User: The target is a PIN domain-containing protein from Cyanophyceae, possibly just one domain of it: MDNKPPIKVIIDTNLWISFLIGKQLAGLKYLLIEKTLVPIFSPQLLNEINLVTKRPKLQKHFSQRKVQELLELLSIIGLCIEALR
The starting design is a 63-residue minibinder: MSFPELILALLKYLIKNKIGEMYAFSEKGGRFSIYFIDKEKKKEYYETLSKKELKEYLKELMQ

Predicted starting complex, target first:
């Protein structure tokens, strides 16, 4: 168990928003923090999460602090992949 | 169950059983898409499921 490589995961914007609205984000964050999962994302994904979560309709479901904490976590522990040109 | 609840349950199962190396998950219009890659075995798996279908898949998988 100790020497297994971490599993990589790509989650789209819609699913990140669903996790932010729901009650399961903490469970996902636990897997990310313990490095059982490594999130893979693009700068465009982070920007999309940031923009979409600022829509007034969504802000009743979560604080912007919760969003910024998520984005910071992804940036610290994840693998950023530049979009293909 | 919500898609996040189902996805988290699926992730925990896949991790515990060491199925695949890379997962991609997306949701659009109430349908869930799963993509798995196992580079060492050169296998990939792709499926698009409704919430009901995903719930049934997890039920069968966990038994």
């Amino acid at each position: 168990m100790d020497n297994k490589p971490p599993i990589k995961v790509i989650i789209d914007t819609n699913l990140w928003i669903s996790f932010l609205i729901g009650k399961q984000l903490a469970g996902l964050k636990y897997l990310l923090i313990e490095k059982t999962l490594v999130p893979i994302f693009s700068p465009q994904l982070l920007n999309e999460i940031n923009l979409v979560t600022k829509r007034p309709k969504l802000q009743k479901h979560f604080s912007q602090r919760k969003v910024q904490e998520l984005l910071e976590l992804l940036s610290i522990i994840g693998l950023c992949i530049e979009a293909l040109r | 169950m919500s898609f996040p609840e189902l996805i988290l349950a699926l992730l925990k199962y896949l991790i515990k059983n060491k199925i695949g190396e890379m997962y991609a998950f997306s949701e659009k219009g109430g349908r869930f898409s799963i993509y798995f890659i196992d580079k060492e075995k050169k296998k990939e798996y792709y499926e698009t499921l409704s919430k009901k279908e995903l719930k049934e898949y997890l039920k069968e998988l966990m038994q």
Where does it sit?

Expert: The site combines a strand edge with neighboring helices. The binder's first strand pairs with the backbone of target K8, I10 and D12, while its first helix covers a largely hydrophobic patch including target L15, F19, L28 and L37. All structures and changes in binding here are computed, not measured.

Each round modifies the baseline, the best design so far. Residues belong to the binder unless marked as the target's.

User: What do A24->Q and S26->H do in the first strand?

Expert: The design is predicted to bind worse. Q24 still rests on target I10, and H26 adds a hydrogen bond to target D12, so the contacts don't explain the loss.

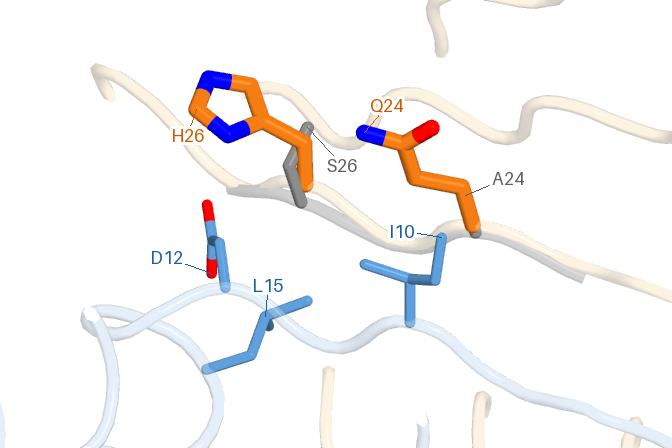
A24->Q and S26->H near target I10, D12 and L15, with old side chains gray, new ones orange and target residues blue. These views use one predicted model apiece and draw its polar contacts as dashes; the discussion ignores those that don't recur across predictions.

User: And L8->Q with I15->V, in the first helix?

Expert: That pair is far inferior by the score. Q8 hydrogen-bonds to the backbone of target Q24 but leaves target L28, and the shorter V15 loses target I7 and L31. One polar bond probably cannot replace that hydrophobic packing.

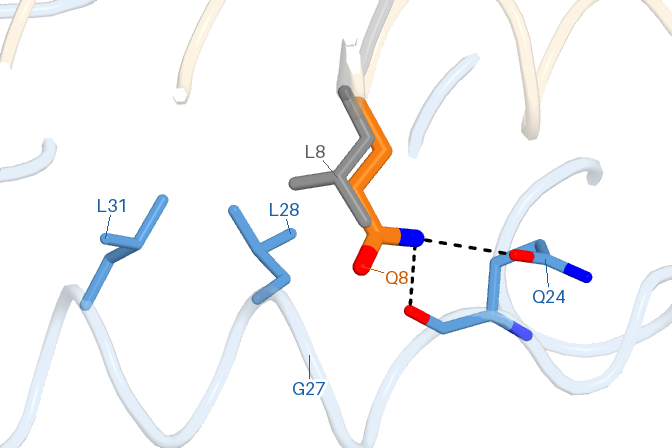
L8->Q beside target Q24, G27 and L28.

User: How about L8->E with E27->D?

Expert: Predicted binding is much worse. D27 preserves the strand's hydrogen bonds to target D12 and N14, whereas E8 loses target L28. A charge facing hydrophobic surface is the likelier culprit.

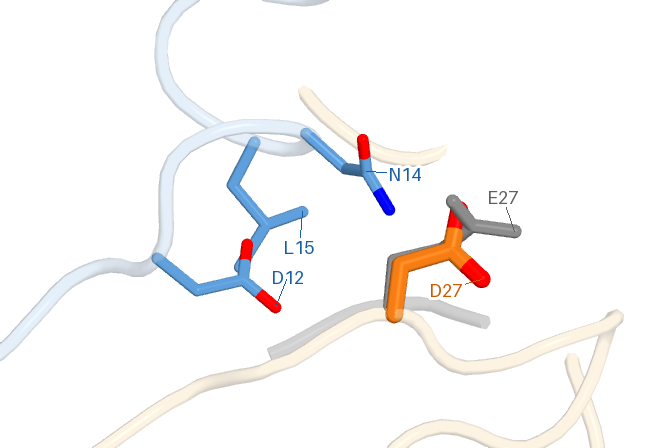
E27->D beside target D12, N14 and L15.

User: What of E21->W, M22->E, Y23->F and K28->D?

Expert: Together they are inferior by the score. E22 forms a salt bridge with target K8 but gives up methionine's packing against target I10 and I40, and W21 loses the loop's backbone bond to target K8. Contacts at 23 and 28 are unchanged.

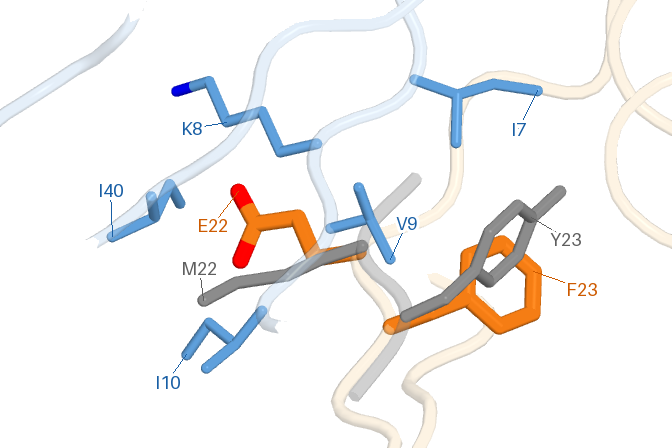
M22->E and Y23->F near target I7, K8, I10 and I40.

User: Suppose Y23->F comes with P4->H?

Expert: This version is predicted to bind far worse. F23 keeps tyrosine's contacts. Early in the helix, H4 additionally reaches target G22, but binder I7 loses target F19, suggesting that the larger side chain shifts the helix.

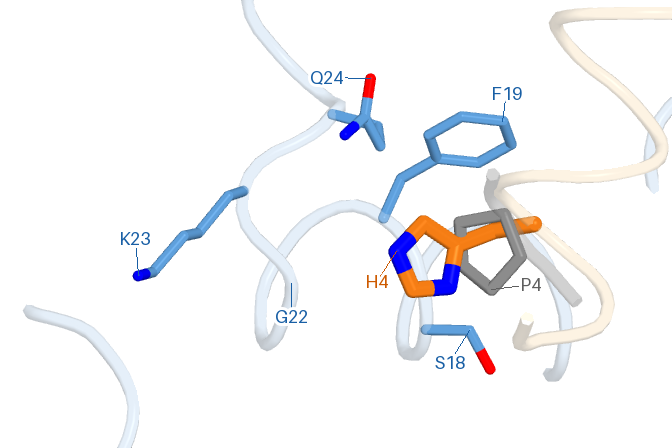
P4->H near target S18, F19, G22 and Q24.

User: What happens with E21->V and S26->K?

Expert: By the score, the result is far inferior. Y23 loses its backbone bonds to target K8 and I10, while G20 and M22 now bond to target K8. The strands appear to pair in a less favorable alignment.

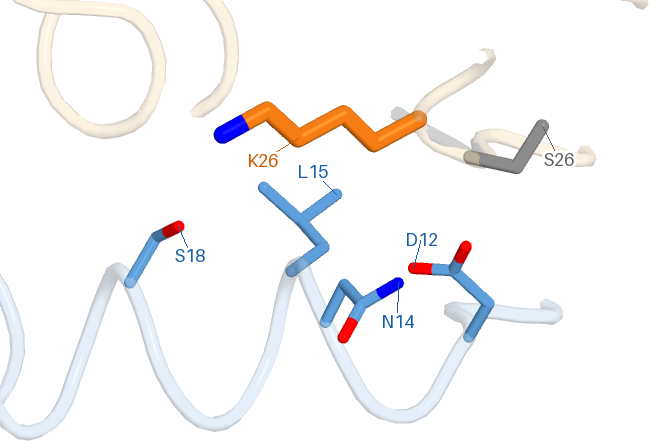
S26->K beside target D12, N14 and L15.

User: And P4->S, E21->L, Y23->W and F25->K?

Expert: The combination is predicted to bind worse. S4 loses target Q24, and the backbone bonds from positions 23 and 25 disappear. K25 also abandons target V9, whose hydrophobic side chain plausibly suits lysine poorly.

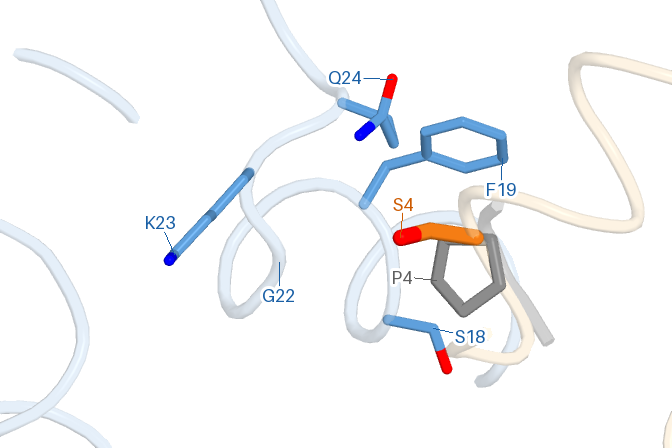
P4->S near target S18, F19 and Q24.

User: What about L8->G with Y23->F?

Expert: Binding is expected to be far worse, and the binder cannot be placed reliably. Glycine removes the side chain that met target G27 and L28 and tends to destabilize helices; either effect could contribute.

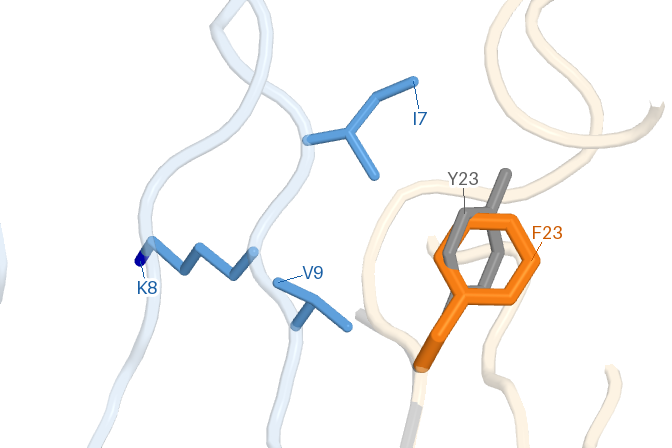
Y23->F with target I7, K8 and V9.

User: How do K18->H, E21->P, A24->P and F25->H fare?

Expert: They are inferior by the score. Positions 21, 23 and 25 lose backbone bonds, and H25 only grazes target D12. Proline lacks an amide hydrogen and restricts the backbone, so it may distort the pairing, although M22 gains bonds to target K8 and I10.

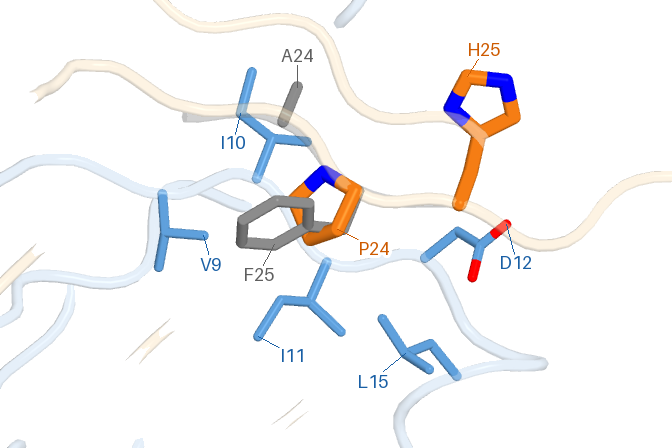
A24->P and F25->H near target V9, I10, D12 and L15.

User: And F25->K with S26->L?

Expert: This design is predicted to bind much worse. L26 reaches target L15, but K25 loses target V9 and the backbone bonds to target I10 and D12. A hydrophobic neighbor apparently cannot compensate.

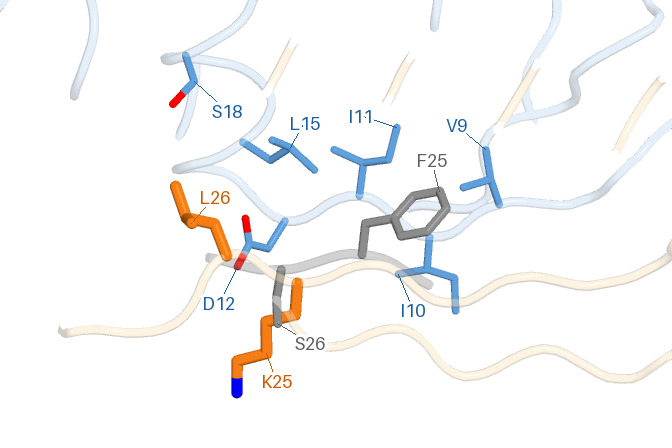
F25->K and S26->L near target V9, D12 and L15.

User: What does a round with P4->Y and F25->A give?

Expert: A design far inferior by the score, with no dependable binding position. Added bulk near target F19 and a stripped-down side chain near target V9 are both possible causes.

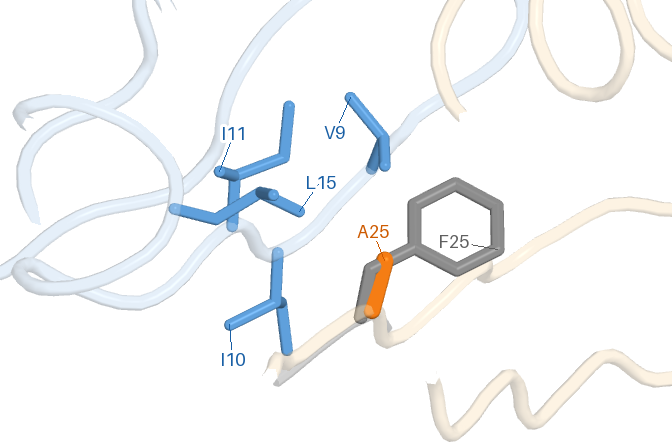
F25->A with target V9, I11 and L15.

User: How about A24->S with F25->L?

Expert: The pair is predicted to bind better and enters the baseline. L25 keeps the backbone bonds and target V9 while adding target I11 and L15, so branched leucine may fit better than a flat ring. S24 only brushes target I10. Elsewhere, Y23 replaces L11 against target L37, and E27 hydrogen-bonds to target S18. Neither substitution is tested alone.

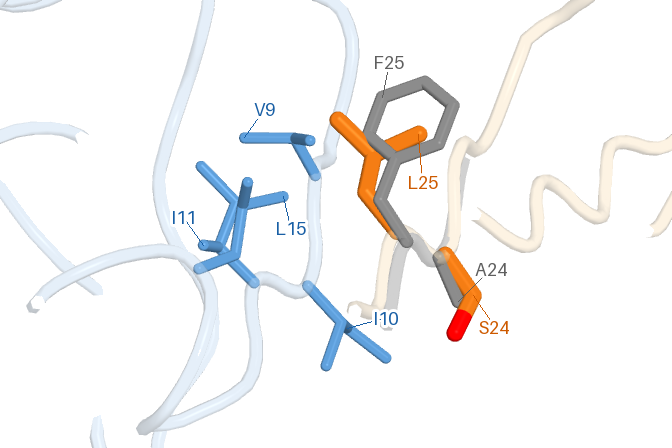
A24->S and F25->L beside target V9, I10, I11 and L15.

User: From there, what about E5->Y, L8->Y, Y23->M and L25->W?

Expert: Predicted binding is far worse, and the binder's placement is too uncertain to read contacts. Three new aromatic side chains may overcrowd the interface.

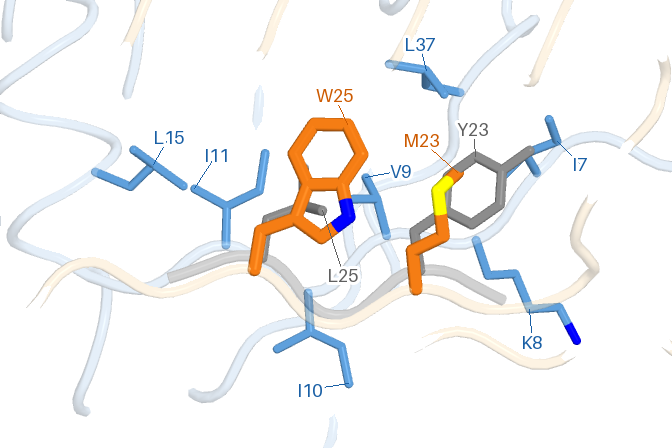
Y23->M and L25->W with target I7, V9, I11 and L37.

User: And I15->A with S26->N?

Expert: The score is about level, so the baseline stays. A15 trades target T36 and L37 for target I7, while N26 remains against target D12. L11 regains target L37, perhaps offsetting the smaller side chain.

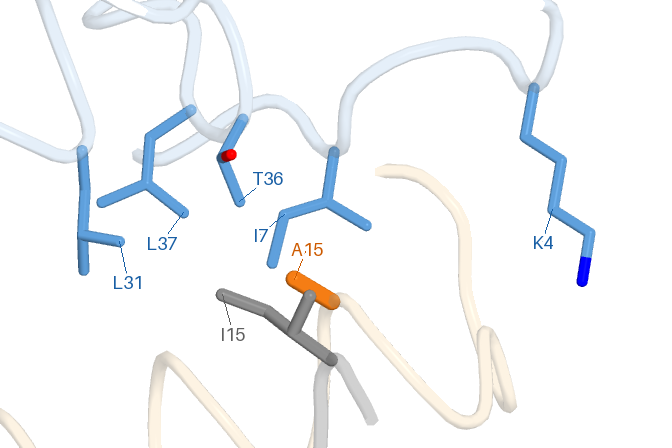
I15->A near target I7, T36 and L37.

User: What of P4->A, M22->I, R31->I and K55->E?

Expert: This design is predicted to bind about as well, and none of the substitutions is kept. A4 retains proline's contacts with target S18, F19 and Q24, and I22 lies against target K8. Positions 31 and 55, in the second strand and second helix, make no consistent target contact.

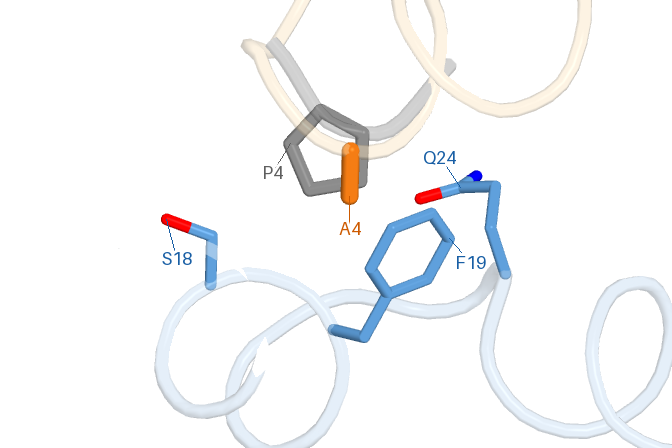
P4->A beside target S18, F19 and Q24.

User: What if P4->A comes with I7->T?

Expert: That is superior by the score, and both join the baseline. A4 loses target Q24, T7 loses target L15, and L25 loses target I11 and L15. However, L8 gains target F19 and Q24, and L11 regains target L37. Smaller side chains may let the helix settle better, but the previous round shows the same gains without improving, so the contacts explain this only partly.

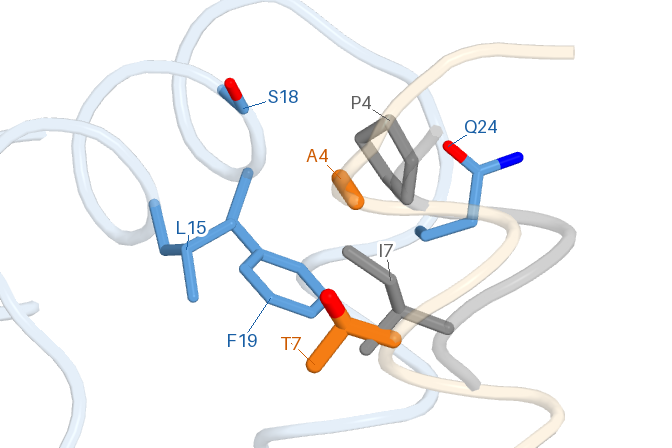
P4->A and I7->T near target L15, S18, F19 and Q24.

User: And A9->I, K18->R, E47->I and L54->F?

Expert: The design is predicted to bind better, and all four carry forward. In the loop, R18 adds packing against target I7 and a hydrogen bond to the backbone of target P5, despite the like charge of nearby target K4. Arginine's reach and hydrogen-bond donors may help. The other three make no lasting target contact but could act through the binder's fold, so the credit cannot be assigned.

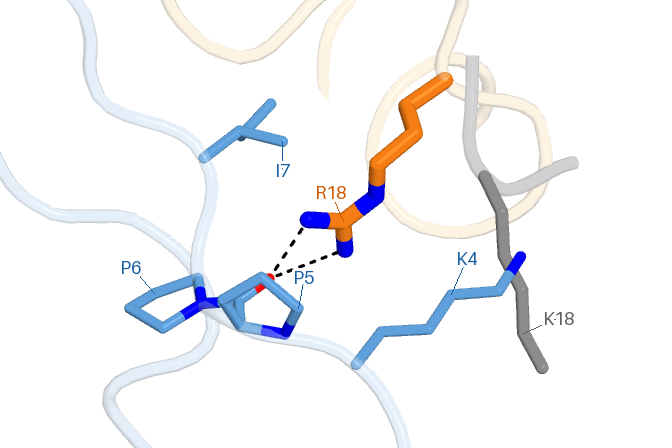
K18->R beside target K4, P5 and I7.

User: Which design is best overall?

Expert: The one carrying P4->A, I7->T, A9->I, K18->R, A24->S, F25->L, E47->I and L54->F: MSFAELTLILLKYLIKNRIGEMYSLSEKGGRFSIYFIDKEKKKEYYITLSKKEFKEYLKELMQ
It is predicted to bind far better than the start, with a confidently modelled interface.

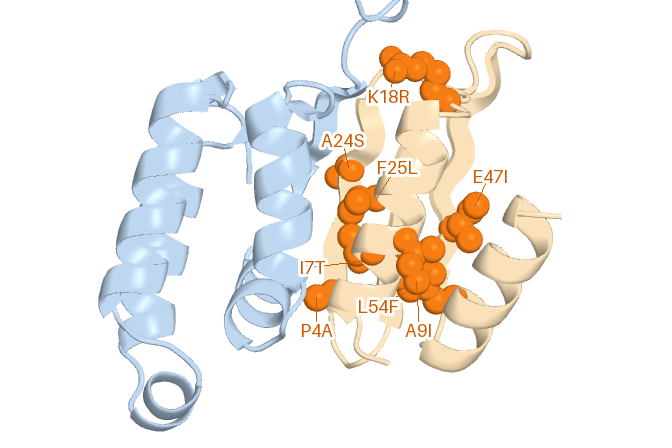
The final complex, with the target pale blue, the binder pale orange and side chains that differ from the start as orange spheres.

User: So what does this target want from a binder?

Expert: The predictions favor intact backbone pairing from binder positions 21, 23, 25 and 27 to target K8, I10, D12 and N14, with hydrophobic packing alongside. They favor leucine at 25 against target V9, and leucine at 8 against target F19 and L28. Small side chains at 4 and 7 suit the surface around target F19, and arginine at 18 reaches the target's backbone. Position 15 appears more tolerant.

Because the substitutions come in groups, individual preferences are inferences. Still, the predictions argue against polar residues, glycine or tyrosine at 8, aromatic rings at 4, lysine, histidine, alanine or tryptophan at 25, and prolines along the pairing segment. A new hydrogen bond or salt bridge seems a poor trade when it costs hydrophobic packing or strand alignment.